Student: The target is a cupin type-2 domain-containing protein: MEYEVVDTDSVAEIEMAGIDQFPAGHKQLTAALGLDETHVNVWRYESGDSTAFHAHREQEEVFYVLEGEFEVTLGDPEDPETRRIGPGSAYAAGPEVGHGHEYLGDDEGLVLAIGAPPVDDTFRDPETL

The starting binder is a nanobody, numbered sequentially along its chain: QVQLVESGGGSVQAGGSLRLSCAASGTTSPLNTLGWFRQAPGKEREGVAALNRSWDAQYYADSVKGRFTVSLDNAKNTVYLQMNSLKPEDTALYYCAAREGSGFEVFWEKEYDYWGQGTQVTVSA

Folding the sequences together gives this model.
Amino acid sequence: MEYEVVDTDSVAEIEMAGIDQFPAGHKQLTAALGLDETHVNVWRYESGDSTAFHAHREQEEVFYVLEGEFEVTLGDPEDPETRRIGPGSAYAAGPEVGHGHEYLGDDEGLVLAIGAPPVDDTFRDPETL
Amino acid sequence: QVQLVESGGGSVQAGGSLRLSCAASGTTSPLNTLGWFRQAPGKEREGVAALNRSWDAQYYADSVKGRFTVSLDNAKNTVYLQMNSLKPEDTALYYCAAREGSGFEVFWEKEYDYWGQGTQVTVSA
Repeated sequence: MEYEVVDTDSVAEIEMAGIDQFPAGHKQLTAALGLDETHVNVWRYESGDSTAFHAHREQEEVFYVLEGEFEVTLGDPEDPETRRIGPGSAYAAGPEVGHGHEYLGDDEGLVLAIGAPPVDDTFRDPETL
Repeated sequence: QVQLVESGGGSVQAGGSLRLSCAASGTTSPLNTLGWFRQAPGKEREGVAALNRSWDAQYYADSVKGRFTVSLDNAKNTVYLQMNSLKPEDTALYYCAAREGSGFEVFWEKEYDYWGQGTQVTVSA
């Protein structure tokens, strides 16, 4: 695509409700903007929801908190670092780096996620996570 | 080589039910993500429902949530789409698709390596 503009309020949400320790849903800005080189999503979280700890073989990911407070888990699965972050904060994880985050509120959390290259290379091997 | 074969399509009146099946063969490793897509005449193909083995998770488009259920029979290597309370707007060619990856973007068509030829579902008023 050459260029595109979208209001996220006009993007249909993909719901994942009823799955424990998983996001409640997301909006695929990748598709809405017609992106070929990056994945972009806005993830929505309800009480108890999280993005489970995982890594990518090749993809670099960036997460930016739009709303709510989150506990981020990063790095070596045997000795991970944890941090609390809120709106306006971001974290990034390169290839092979374990990462995940949990929503700490009881209202609604929103996280912008950006990944490149746009590959499906997620893994959660216990020995590497 | 991997082959996906859909079956169970047909004609039904509004409010009725159908169960689609997608049998996978020729795999040397588990297909981690299995999805159902549909294309109505004159429209873009869209994701309907999917499941991800790695996360034990099921996904639904908002338009079908509460009416459709995706499930997997590992012994038969077959994924199902149970469609209840069907509406005329559910009329479409339904495709089964699969990929080995376990990423969270289950309705991103470019990530699917294997596709069936489709099965027609027609819902009359």

How does it sit?

Tutor: It has no reliably predicted position on the target. All structures and binding effects here are computed; no binder has been made or tested.

Student: Then the binder's Trp55 in CDR2 and Glu105 in CDR3 have no known partners. W55T with E105F: keep or toss?

Tutor: Toss; predicted binding worsens. The placement stays uncertain, so contacts cannot say why.

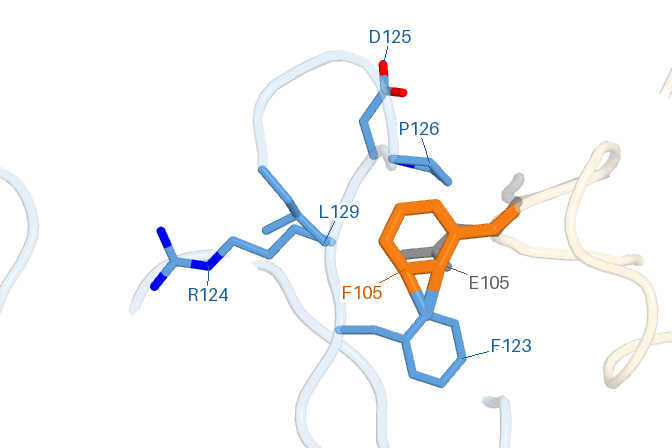
E105F near target Phe123, Arg124 and Pro126, with the old binder laid onto the new pose, the old side chain gray, the new orange and target residues blue. Only one of the repeated predictions is pictured each time, with dashes for its possible hydrogen bonds; some don't hold up in repeat predictions, and the text doesn't count them.

Student: Phe104 in CDR3 is equally unplaced. Would F104Y bind better or worse than the incumbent?

Tutor: Worse, by prediction. With no dependable pose, the added hydroxyl's effect is unexplained.

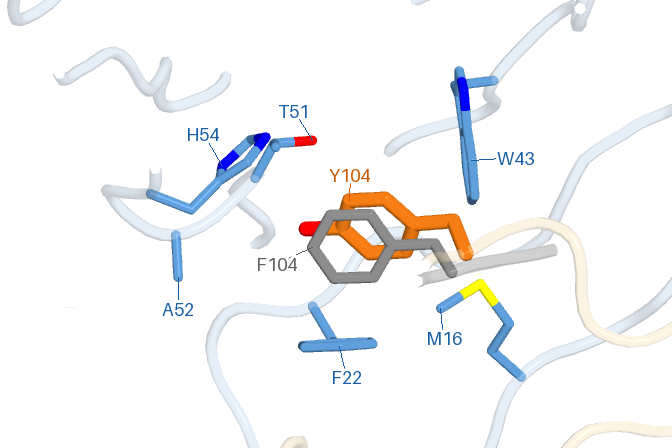
F104Y with target Phe22, Trp43 and His54.

Student: Y59I in CDR2, with F104I and F107G in CDR3, replaces aromatics of unknown contacts. The consequence?

Tutor: Decline, as modelled. This candidate is also unsettled, and no single change can be blamed.

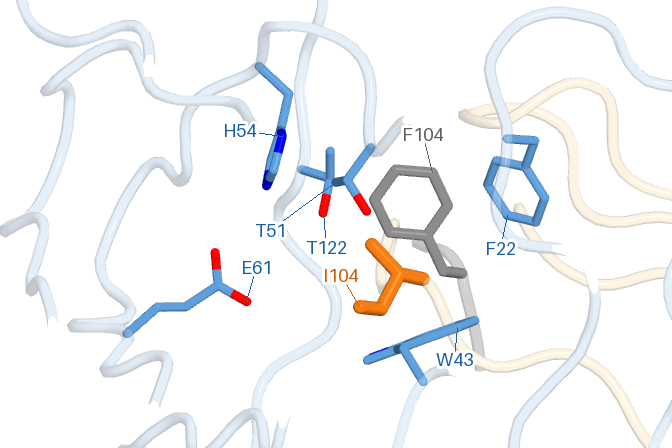
F104I with target Phe22, Trp43 and His54.

Student: Trp108 in CDR3 has no assigned partner either. Does W108Y improve binding?

Tutor: Yes, greatly, in the prediction, and it becomes the incumbent. The binder now has a defined pose, with Tyr108 against target Thr30, Ala31 and Gly34 and hydrogen-bonded to the Leu35 backbone. A smaller ring tipped with a hydroxyl probably suits this shallow patch beside a helix.

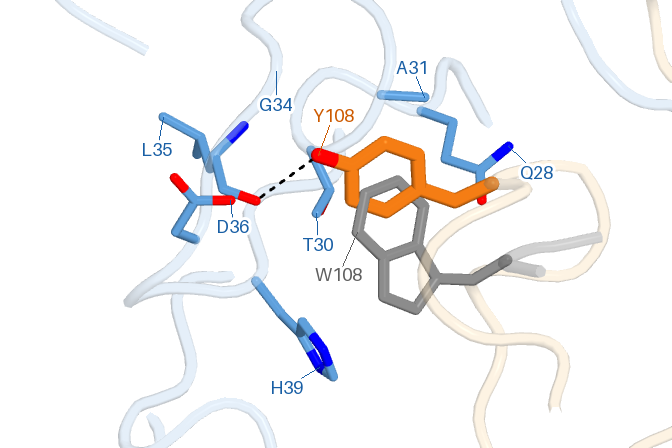
W108Y with target Thr30, Ala31, Gly34 and Leu35.

Student: Binder Glu105 now rests against target Gln28 and hydrogen-bonds to Thr30, His39 and Asn41. Phe107 lies on target Ile14, its backbone bonded to Gln28. Is E105Q with F107N expected to increase affinity?

Tutor: No; a large decrease is expected. The pose becomes uncertain again. Losing either the carboxylate or the hydrophobic ring could be responsible.

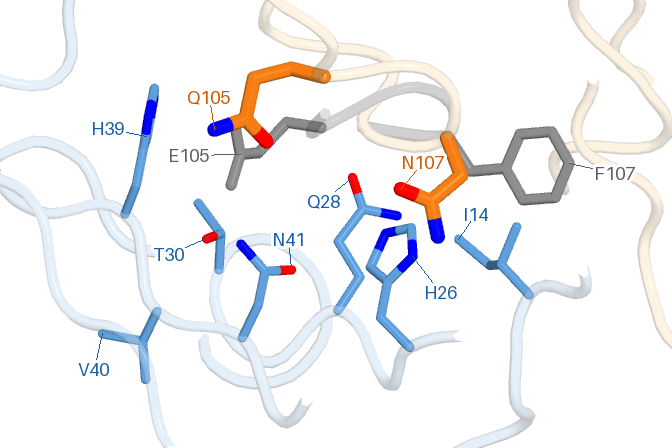
E105Q and F107N, laid onto the earlier pose, with target Ile14, Thr30, His39 and Asn41.

Student: Lys110 in CDR3 forms a salt bridge with target Asp36. K110I: keep or toss?

Tutor: Toss; computed binding worsens sharply. Ile110 finds no lasting partner, and Phe107's backbone bond disappears. The charge pair probably anchors this end of the loop.

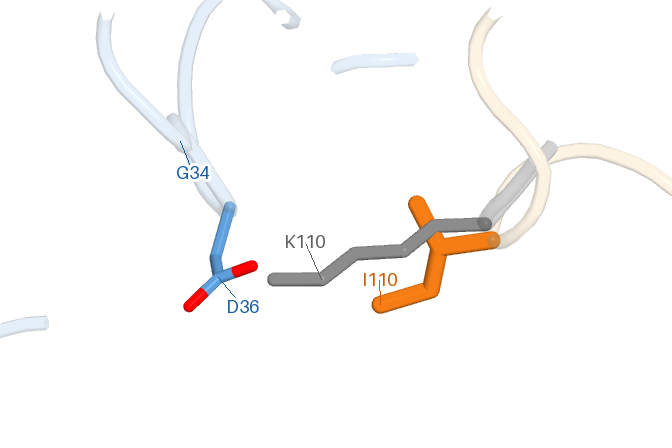
K110I with target Gly34 and Asp36.

Student: Asp56 in CDR2 only grazes target Gly18 and Ile19, while Phe107 covers Ile14. Would D56T with F107I bind better or worse?

Tutor: Much worse, by prediction. Thr56 brushes Ile19, and Ile107 meets Ile14 and Gln28. Binder Phe104 gains a backbone bond to Gln28, but Tyr59 leaves target Met16 and His26, and Tyr60 loses its backbone bond to Glu15. Either change may have shifted the binder along that strand.

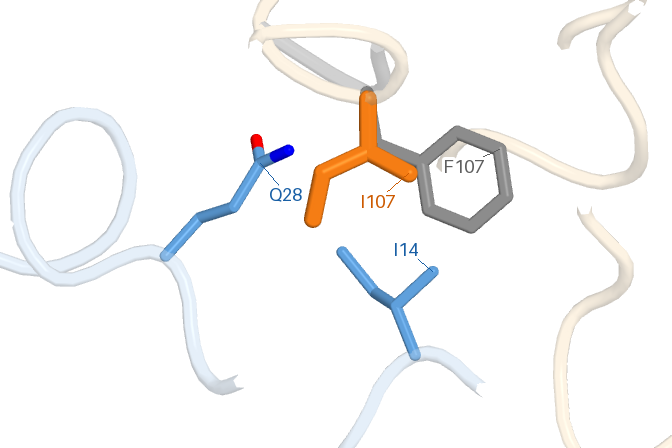
F107I with target Ile14 and Gln28.

Student: Ser54 in CDR2 skims target Arg124, and Tyr59 contacts Ile14, Met16 and His26. What follows from S54N, Y59F and F107Y, the last again at Ile14?

Tutor: Decline, and a steep one in the model. Asn54 only brushes Thr122 and Arg124, Phe59 misses His26, and Tyr107 keeps Ile14 without the backbone bond to Gln28. These small differences do not identify a cause.

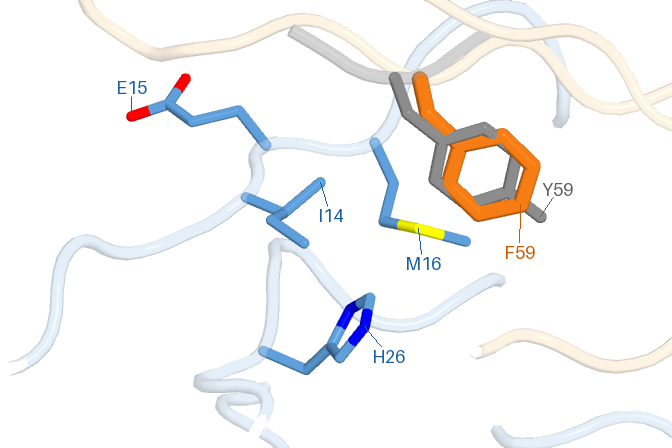
Y59F with target Ile14, Met16 and His26.

Student: Ala57 in CDR2 hardly reaches target Ala17 and Ile19, and Ser102 in CDR3 hardly reaches Asp120 and Thr122. Does A57I with S102D improve binding?

Tutor: Yes, predicted binding improves, and both enter the incumbent. Ile57 nestles against target Met16 and Phe22, while Asp102's backbone bonds to Asp120. Filling that hydrophobic patch plausibly helps, though the changes are not separated. The gain comes despite binder Trp55 leaving His54, Val106 leaving Ile14 and Phe107 losing its backbone bond.

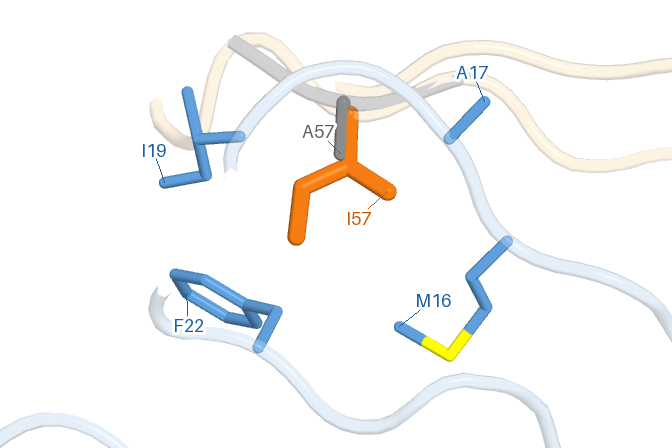
A57I with target Met16, Ile19 and Phe22.

Student: Tyr59 still spans target Ile14, Met16 and His26, and Phe104 sits against Phe22 and Trp43. Is Y59P with F104V expected to increase affinity?

Tutor: No; a large decrease is expected. Pro59 keeps only Ile14, and Val104 touches His26 and Trp43 but not Phe22. Binder Gln58 and Tyr60 lose their backbone bonds to Ala17 and Glu15, and Lys65 leaves Glu15. Proline probably disrupts this strand pairing, and the smaller valine may add to the cost.

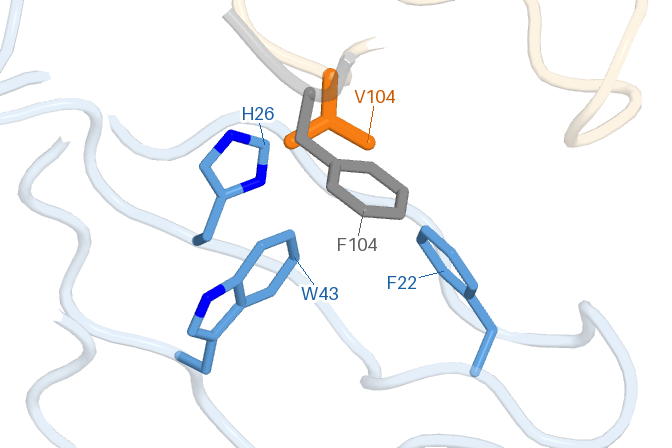
F104V with target Phe22, His26 and Trp43.

Student: Glu105 bonds to target Thr30, His39 and Asn41, and Tyr108 lies along Thr30, Ala31 and Gly34. E105D with Y108L: keep or toss?

Tutor: Toss; modelled binding worsens greatly. Asp105 bonds only to Thr30, while Leu108 keeps Thr30 and Ala31 but loses Gly34 and the bond to Leu35. Lys110 picks up that bond and Trp55 regains His54, but Asp102 loses Asp120. Shorter reach and the missing hydroxyl are both plausible causes.

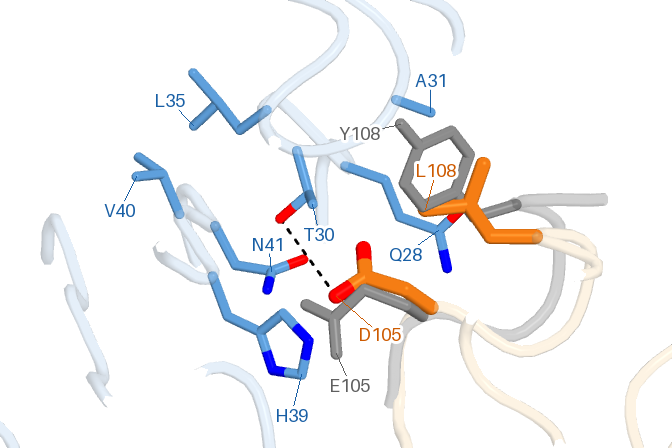
E105D and Y108L with target Thr30, Ala31, Leu35, His39 and Asn41.

Student: Asp56 just brushes target Ala17, Gly18 and Ile19. Would D56N bind better or worse?

Tutor: Neither; the prediction is about the same, so the incumbent stays. Asn56 makes the same glancing contacts, although Trp55 slips off target Phe22. The charge here seems to matter little.

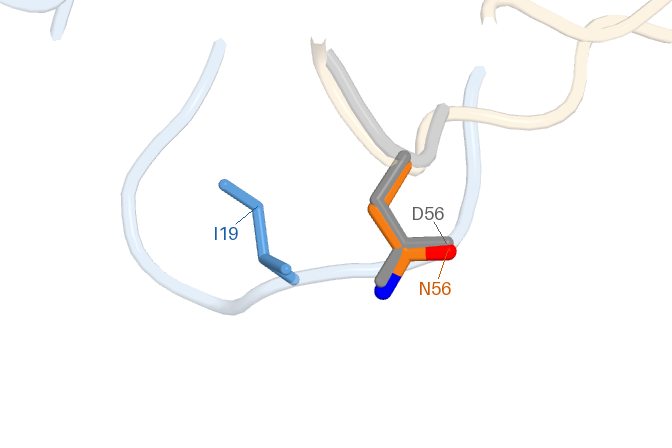
D56N with target Ile19.

Student: Asn32 in CDR1 has no persistent contact, Tyr59 covers target Ile14, Met16 and His26, and Asp102's backbone bonds to Asp120. A verdict on N32G, Y59F and D102S?

Tutor: Improvement, as computed, and all three are carried forward. Gly32 makes no steady contact, Phe59 keeps tyrosine's partners, and Ser102 merely grazes Asp120. Binder Gly103 loses a backbone bond to Asp120, while Trp55 gains His54 and a hydrogen bond to Thr122. Removing an acid beside Asp120 may help, but no change is isolated. Y59F also appeared in a much poorer candidate, so its effect there may have depended on its companions.

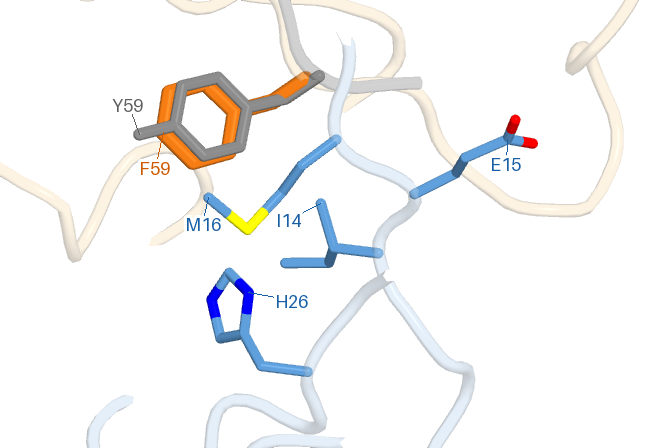
Y59F with target Ile14, Met16 and His26.

Student: Gln58 in CDR2 pairs backbones with target Ala17, and Gly101 in CDR3 lightly touches Asp120. Does Q58A with G101W improve binding?

Tutor: No, it makes predicted binding far worse. Ala58 keeps the pairing and Trp101 presses against Asp120, so the contacts do not explain the drop. The loop might need glycine's flexibility.

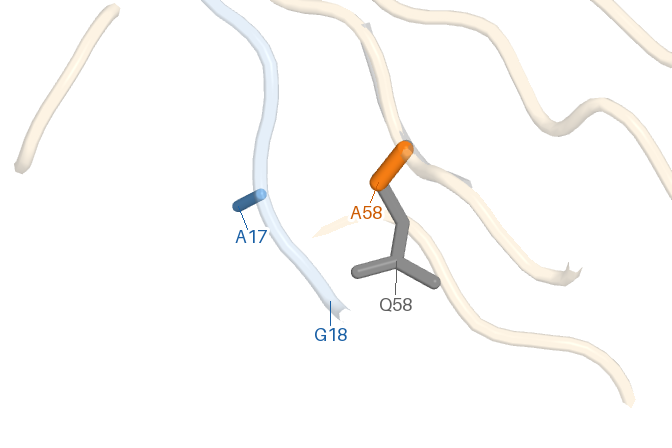
Q58A with target Ala17 and Gly18.

Student: Phe107 rests on target Ile14. Is F107Q expected to increase affinity?

Tutor: No; a large decrease is expected, and the pose is no longer trustworthy. This lone change suggests that Ile14 needs a hydrophobic partner, consistent with the earlier F107N candidate.

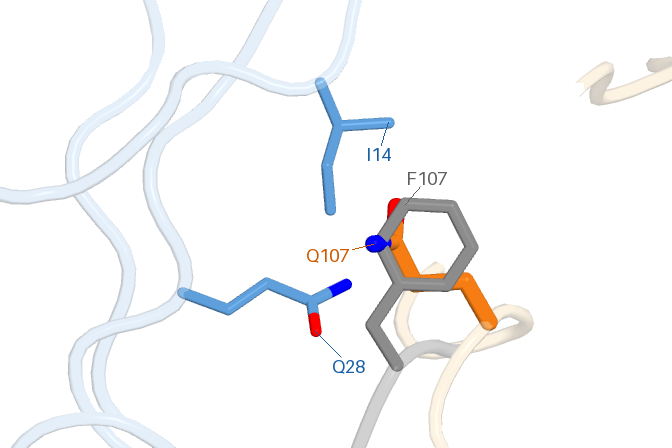
F107Q with target Ile14 and Gln28.

Student: Which design is best overall?

Tutor: The incumbent carrying N32G, A57I, Y59F and W108Y, with position 102 back at serine. It has a confident interface and is predicted to bind far better than the start: QVQLVESGGGSVQAGGSLRLSCAASGTTSPLGTLGWFRQAPGKEREGVAALNRSWDIQFYADSVKGRFTVSLDNAKNTVYLQMNSLKPEDTALYYCAAREGSGFEVFYEKEYDYWGQGTQVTVSA

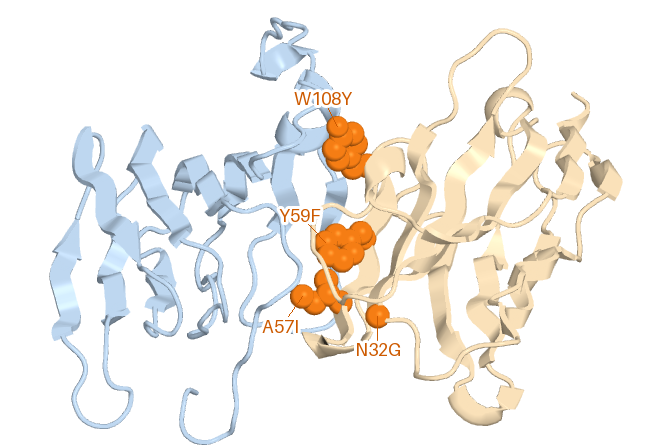
The final complex, with the target pale blue, the binder pale orange and side chains that differ from the start as orange spheres.

Student: What does this target want from a binder?

Tutor: In CDR3, the predictions favor Tyr108 against target Thr30 through Leu35, Lys110 paired with Asp36, and Phe107 on Ile14; each is supported by a single change. They also favor keeping Glu105's reach to Thr30, His39 and Asn41, and Phe104's ring against Phe22 and Trp43. Binder Arg99 adds a salt bridge to Asp120.

Around CDR2, they favor hydrophobic Ile57 and aromatic Phe59 over target Met16 and its neighbors, Trp55 among Phe22, His54 and Thr122, and backbone pairing from binder positions 58 and 60 to Ala17 and Glu15.

They disfavor tryptophan at 108, a polar amide at 107 and losing the charge at 110. Less certainly, since these came with other changes, they disfavor proline at 59, bulk at 101 and shorter side chains at 104 and 105.